A nanobody against a uracil-DNA glycosylase-like protein

The target was a protein containing a uracil-DNA glycosylase-like domain.

Target sequence: MGSAADLDAFIGRLAAVEPGPACTNFFDYSMPENAVRRANLRLYLSEMLDRSPEVLLVGEAPGFRGMRITGVPFTNRTMFEGPPNSFGLFGAGKGYILPSDAARVPAEPTATVMWQVLAELEFLPLLWSAFPWHPHLPGQPGTNRTPRPAETALGTTFWQALVELFAIRRLVAVGNVAHRSLMQAGLDVPKVRHPSHGGRTGFRQGLQDLLPK

The binder was a nanobody, numbered sequentially along its chain.

Starting sequence: QVQLVESGGGSVQAGGSLRLSCAASGQTSSLLSFGWFRQAPGKEREGVAALRKLGGRTYYADSVKGRFTVSLDNAKNTVYLQMNSLKPEDTALYYCAASSLIVYEPFDPSEYDYWGQGTQVTVSA

Predicted complex (target, then binder):
């Protein structure tokens, strides 16, 4: 099980990566807003250590309206406002901070759907991405792009580190890109449909099929 | 549903070598952890060697370190235990075990969901 020092080391390594052309490392030291994102991620990971999650749910990559802004997987700016969710996570009183550039970006709707489904199933996995930086079209950071296999390979040591830090027992891929990335590391794990683009029902059913009962 | 079948057991003189095989069949792509256990008559079952599929990490009991090697042939869905420099105290029924979970206590039998029937290893003085 990981420690506070282990989380700091993990985030430091994450921040130091050069993810390649047409990718943004929103954890690096190039701008002050990235320090806020590093702090948000540290807070999220620290809270999740206390929850001892057995499952790591691995998505594709951060989107420019979600984790790219917040620093936290599968979250959007509205989740740092108002009350904590049913798991007691996020919300205005928990220490999460909206970076100064968040006001210009609409809330990411996939994060909202994700957390609604998790709440309905009373299931709290650790969340992550196969490529934990923001891939976009060249010169267009307000876009999202599917990361290439060589790009997701850069993320392999990071989700592997989370497996060790959290003593994760199962991995579940969200969507085809995440599944392919895990298969490249030799793991044929369950895949569930991504909740975006009308995928809520398939995502919920896929997770429900994996849970006990 | 997974089935495990051990083979390669037999009798050997002290100092000899044997290689045990554990062929897995069924939904084998879901398996993430493998273990080799042994039980001598009148003794408790004990962990001998284990392998975690993720990263290929291996674990060995102190009594076999440097003498035994566990490995996985993913293409054949077969786990091996290479046993060198065998001693009479290695005489036991050897079992293969597997789990669909990442196992963090590799020598705890309760961590494993699937078990083979065992293969006998007898080491004479």
């Amino acid at each position: 099980m990981g420690s506070a020092a282990d989380l700091d080391a993990f985030i430091g390594r994450l921040a130091a990566v050069e993810p390649g052309p047409a990718c943004t490392n929103f954890f690096d030291y190039s701008m002050p807003e990235n320090a806020v994102r590093r702090a948000n991620l540290r807070l999220y990971l620290s809270e999740m250590l206390d929850r001892s999650p057995e499952v790591l749910l691995v998505g594709e990559a951060p989107g420019f309206r979600g984790m790219r802004i917040t620093g936290v997987p599968f979250t959007n700016r509205t989740m740092f406002e108002g009350p904590p969710n049913s798991f007691g996570l996020f919300g205005a009183g928990k220490g999460y901070i909206l970076p100064s550039d968040a006001a210009r970006v609409p809330a990411e709707p996939t994060a909202t759907v994700m957390w609604q489904v998790l709440a309905e199933l009373e299931f709290l996995p650790l969340l992550w991405s196969a490529f934990p930086w923001h891939p976009h079209l060249p010169g267009q950071p307000g876009t999202n792009r599917t990361p290439r296999p060589a790009e997701t390979a850069l993320g392999t040591t990071f989700w592997q580190a989370l497996v060790e830090l959290f003593a994760i027992r199962r991995l579940v891929a969200v969507g085809n890109v995440a599944h392919r990335s895990l298969m490249q590391a030799g793991l044929d794990v369950p895949k569930v449909r991504h909740p975006s683009h009308g995928g809520r029902t398939g995502f919920r059913q896929g997770l429900q099929d994996l849970l006990p009962k | 549903q997974v089935q495990l079948v051990e083979s390669g057991g037999g009798s050997v003189q002290a100092g000899g070598s044997l290689r045990l095989s554990c062929a897995a069949s069924g939904q084998t792509s879901s398996l993430l952890s493998f273990g080799w256990f042994r039980q001598a008559p009148g003794k408790e079952r004990e962990g001998v060697a284990a392998l975690r599929k993720l990263g290929g990490r291996t674990y060995y009991a102190d009594s076999v370190k440097g003498r035994f090697t566990v490995s996985l042939d993913n293409a054949k869905n077969t786990v091996y235990l290479q046993m060198n420099s065998l001693k009479p105290e290695d005489t036991a029924l050897y079992y293969c075990a597997a789990s669909s979970l990442i196992v963090y206590e590799p020598f705890d039998p309760s961590e494993y969901d699937y078990w083979g029937q065992g293969t006998q290893v007898t080491v004479s003085a």

The site on the target comprised a helix bearing W159, Q160, V163 and E164, a loop and strand from A167 to L171, and a second loop around L187 and D188. The nanobody met the helix chiefly through CDR2, the loop and strand through CDR3, and D188 through CDR1. All structures and binding outcomes here were predicted from modeled complexes, not measured. Every change was made in the binder, and each variant was compared with the working design, the best up to that point.

The L54R + R57K variant was predicted to engage the target far less strongly than the starting design. In CDR2, L54 had rested against target W159, Q160, V163 and L187, while R57 formed a salt bridge with target E164. The variant had no reliable placement. Lysine kept the charge at 57, so a new charge on a largely nonpolar patch was the more plausible cause.

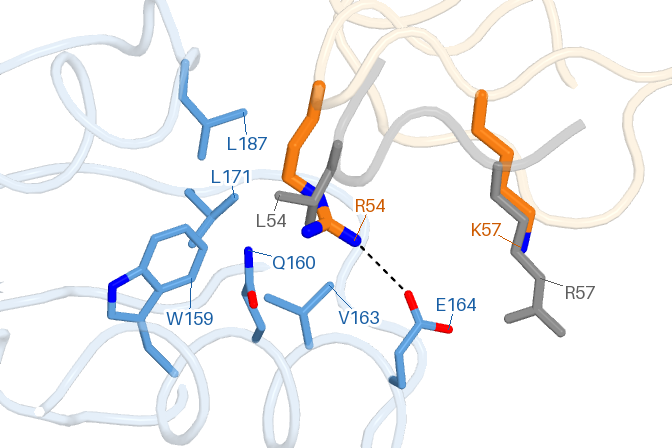
L54R + R57K beside target W159, V163, E164 and L187, with old side chains in gray, new ones in orange and target residues in blue. Each close-up shows one of several predicted models, with close polar atoms joined by dashes; the discussion ignores those that don't recur across predictions.

I102Q + Y104F was likely a large setback. In CDR3, I102 had lain against target R169 and hydrogen-bonded to it through the backbone. Y104 had contacted target A167 and I168 and hydrogen-bonded to the backbone of V163 and I168. No dependable complex emerged, perhaps because glutamine is more polar than isoleucine, or because phenylalanine lacks tyrosine's hydroxyl.

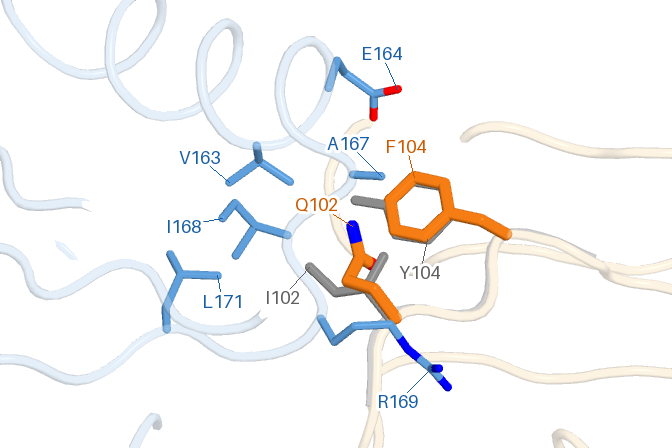
I102Q + Y104F near target V163, A167, I168 and R169.

With S29G + L32Y + Y104E present, the binder's hold was expected to loosen greatly. In CDR1, S29 had touched target D188, and L32 had grazed R169 and L187. The variant's position was uncertain. Among other possibilities, glutamate at 104 was a poor substitute for the ring, and its charge may have been repelled by target E164.

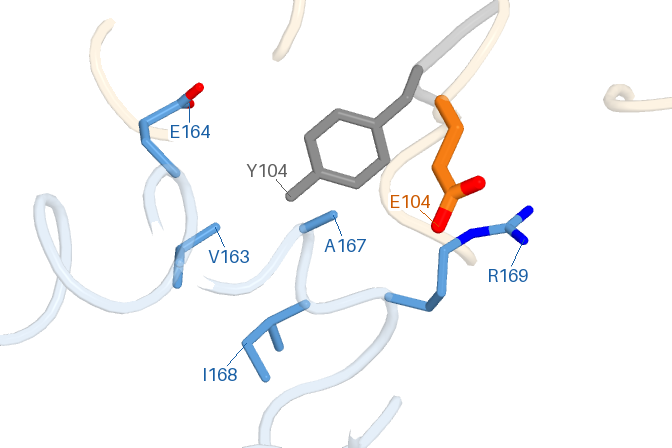
Y104E near target V163, E164, A167 and I168.

Relative to the working design, L32Y + L101W lowered predicted affinity. Y32 reached target V189, W101 lay against target R169 and R170 as the CDR3 leucine had, and binder Y104 added a contact with R169. These contacts did not explain the loss.

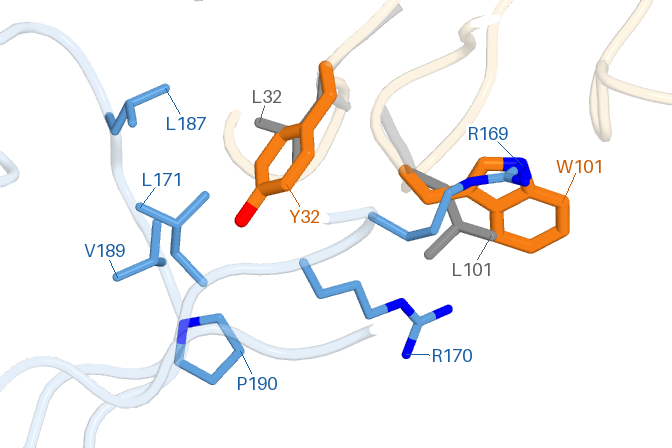
L32Y + L101W near target R169, R170, L187 and V189.

Modeled binding after L101T + Y104R was worse than that of the working design. T101 kept leucine's neighbors and added a hydrogen bond to target R169. R104 lay against target A167 and R169 and bonded to the A167 backbone, giving up tyrosine's bonds to V163 and I168. The new polar contacts apparently did not repay what was lost.

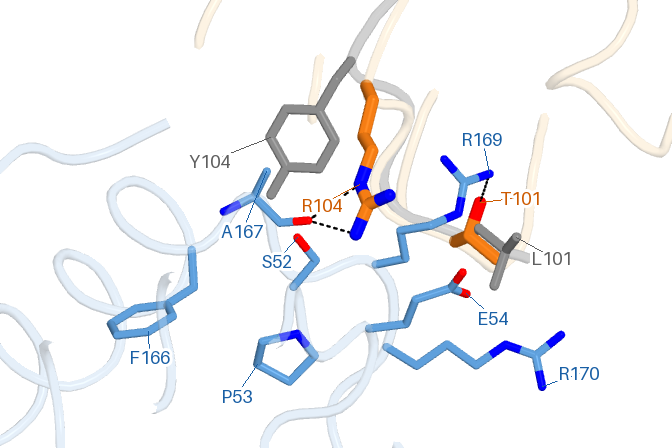
L101T + Y104R near target F166, A167, R169 and R170.

L101D + V103D probably impaired binding severely. L101 had lain along target R169 and R170, and its CDR3 neighbor V103 had brushed R169. Although aspartates might seem natural partners for arginines, no credible binding mode was found. Short charged side chains are costly to strip of water and may have fitted these positions poorly.

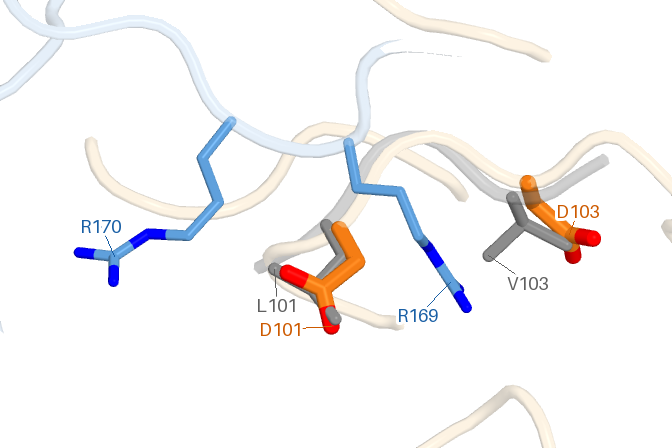
L101D + V103D, laid onto the earlier design's pose, beside target R169 and R170.

The R52N + I102D variant was predicted to engage the target far less strongly than the working design. It removed the CDR2 arginine that paired with target E164 and put a charge on the residue whose backbone bonded to target R169. Its placement was unreliable. As with glutamine, a polar side chain at 102 may have unsettled that backbone pairing.

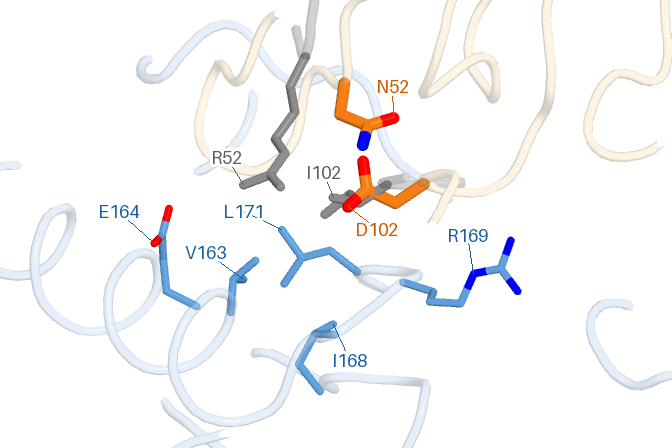
R52N + I102D near target E164, I168, R169 and L171.

R52N + E111Q was likely a setback. Two salt bridges disappeared: N52 made no lasting contact in place of the one to target E164, and Q111, in CDR3, only skimmed target R169. Binder L54 also lost target Q160 and L187, although Y104 gained R169. Neither amide seemed to offer anything in exchange for the lost charge.

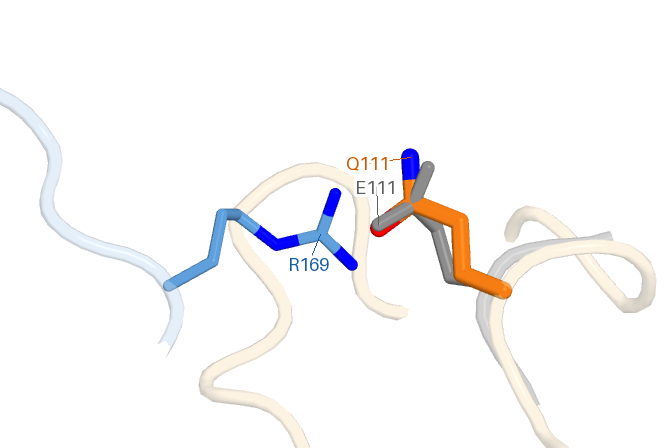
E111Q beside target R169.

With S29V + L101Y present, the binder's hold was expected to loosen greatly. V29 lost serine's contact with target D188, which binder L31 took up, while Y101 stayed against target R169 and R170. Binder L54 slipped from target Q160. These modest shifts did not account for so large a loss.

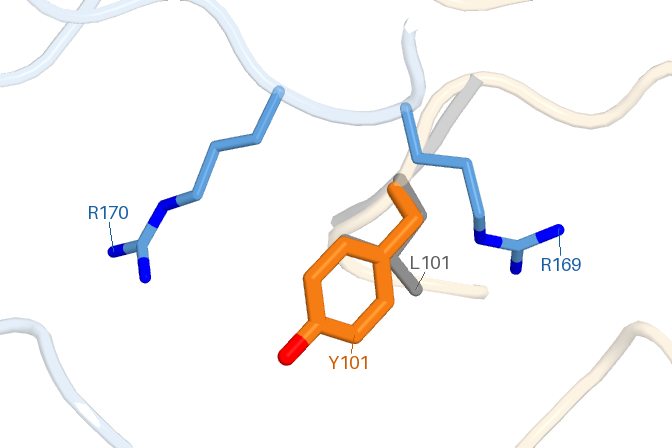
L101Y beside target R169 and R170.

Relative to the working design, L54F + E111Y raised predicted affinity, and both changes were kept. F54 remained on target W159, Q160 and V163, exchanging L187 for E164. Y111 lay against target R169 in place of glutamate's salt bridge, and binder E105 now supplied that bridge. Binder Y104 also gained R169, while losing its bond to V163. The phenyl ring may have suited the helix's nonpolar face, and R169 may have benefited from both aromatic and acidic partners, but the two effects were not separated.

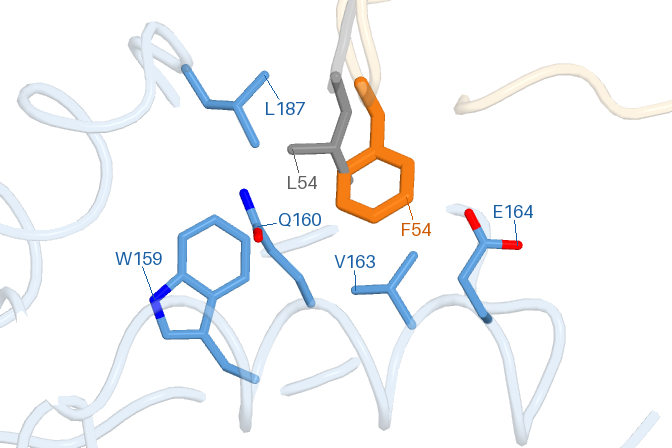
L54F beside target W159, Q160, V163, E164 and L187.

Modeled binding after T28A + S30R was better than that of the working design, and this pair was also carried forward. Position 28 of CDR1 made no lasting contact before or after. Where S30 had only grazed target D188, R30 formed a salt bridge with it and extended along V189 and P190. The arginine's reach and charge were the likelier source of the gain, though it was not tested alone.

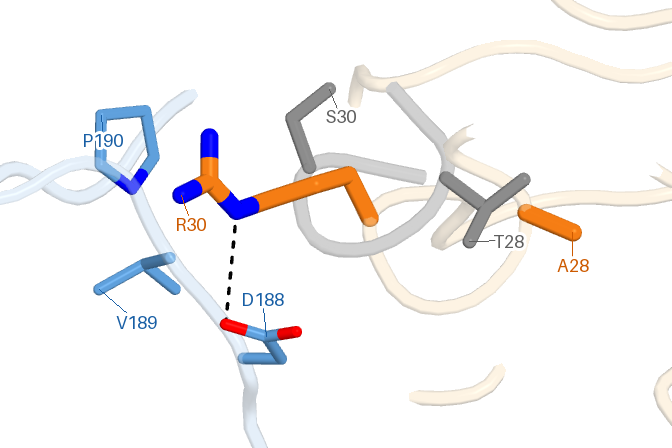
T28A + S30R near target D188, V189 and P190.

G55A + Y111E probably impaired binding. Neither glycine nor alanine at 55, in CDR2, made steady contact. E111 regained its salt bridge to target R169, but tyrosine's contact and the bridge from binder E105 were lost. One ion pair had replaced another, apparently at the cost of the ring.

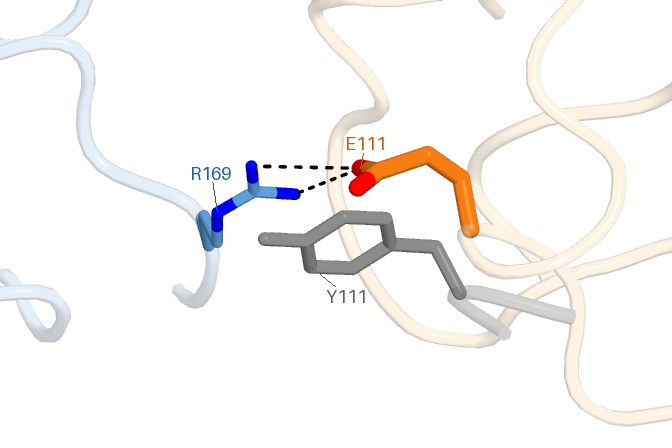
Y111E beside target R169.

The S100R + Y111E variant was predicted to engage the target less strongly than the working design. In CDR3, R100 brushed target R169, where serine had made no steady contact. E111 again paired with R169, and binder E105 and Y104 lost their contacts with it. Bonds gained from binder R30 to the target D188 backbone and from R52 to target E164 evidently did not compensate. Two losses sharing Y111E pointed toward tyrosine as the better residue there.

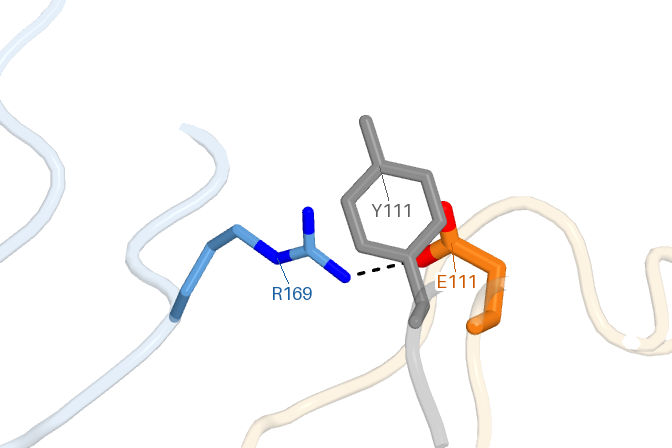
Y111E beside target R169.

R30E + Y104E was likely a large setback. It placed a like charge opposite target D188 and removed the ring lying against target A167, I168 and R169. The variant could not be placed with confidence, and either change could plausibly have been responsible.

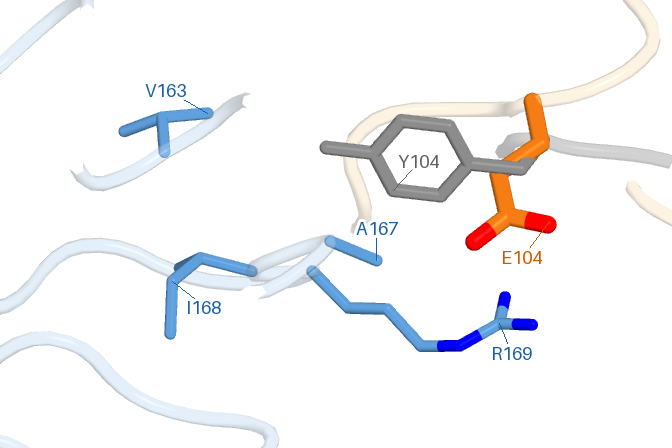
Y104E near target V163, A167, I168 and R169.

With F54L + Y104G present, the binder's hold was expected to loosen greatly. F54 had by now been contacting target Q160, V163 and E164, and leucine covered W159, Q160 and V163. G104, however, retained none of tyrosine's contacts. Binder E105 lost target R169 and R30 lost P190, although R52 gained E164 and I102 gained V163 and L171. Since leucine had served at 54 before, the missing tyrosine was the likelier cause.

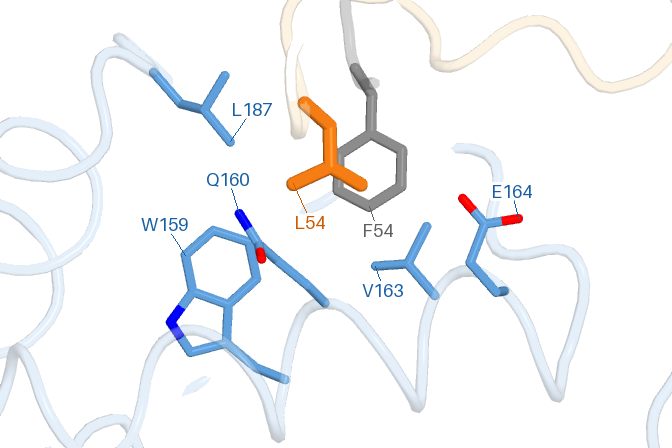
F54L beside target W159, Q160, V163 and E164.

Relative to the working design, F54V + G55A + S100R raised predicted affinity, and all three changes were kept. V54 held target Q160 and V163 and exchanged E164 for L187. A55 lightly touched Q160 and E164, while R100 made no lasting contact. Binder R30 and the framework residue N74 gained hydrogen bonds to the backbone of target D188 and G186, respectively, and I102 gained I168. A smaller residue at 54 may have let the binder settle closer. The presence of G55A and S100R here also strengthened the suspicion that Y111E had caused the earlier losses.

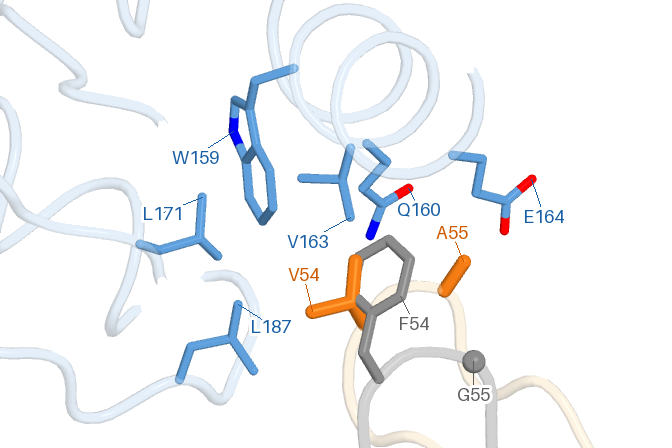
F54V + G55A near target Q160, V163, E164 and L187.

This variant was the best overall, with a confidently modeled interface and far better predicted binding than the start. It carried T28A + S30R + L54V + G55A + S100R + E111Y.

Final sequence: QVQLVESGGGSVQAGGSLRLSCAASGQASRLLSFGWFRQAPGKEREGVAALRKVAGRTYYADSVKGRFTVSLDNAKNTVYLQMNSLKPEDTALYYCAASRLIVYEPFDPSYYDYWGQGTQVTVSA

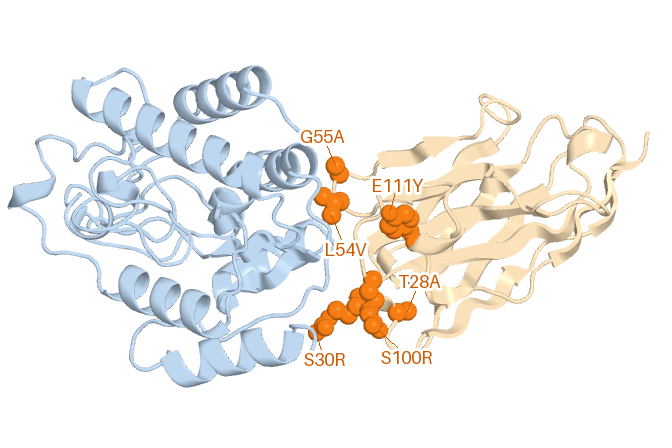
The final complex, with the target in pale blue, the binder in pale orange and side chains differing from the start as orange spheres.

The predictions favored a binder that surrounded target R169, with I102 pairing through its backbone, E105 supplying a salt bridge and Y111 lying alongside. They favored tyrosine at binder position 104, against target A167 and I168 and hydrogen-bonded to the backbone there, and leucine at 101, against target R170. On the helix, they favored a nonpolar residue at 54 over target V163, with valine in the best design, and R57 opposite target E164. On the second loop, they favored arginine at 30 for target D188, with S29 beside it.

Predicted binding fell in every variant that replaced binder Y104, put a polar residue at 102, or put an aromatic or polar residue at 101. It also fell with arginine at 54, glutamate at 30, asparagine at 52 or a return to glutamate at 111. Because changes always came in groups, these preferences remained inferences, but they suggested that this target needed well-fitted nonpolar and aromatic side chains as much as opposite charges.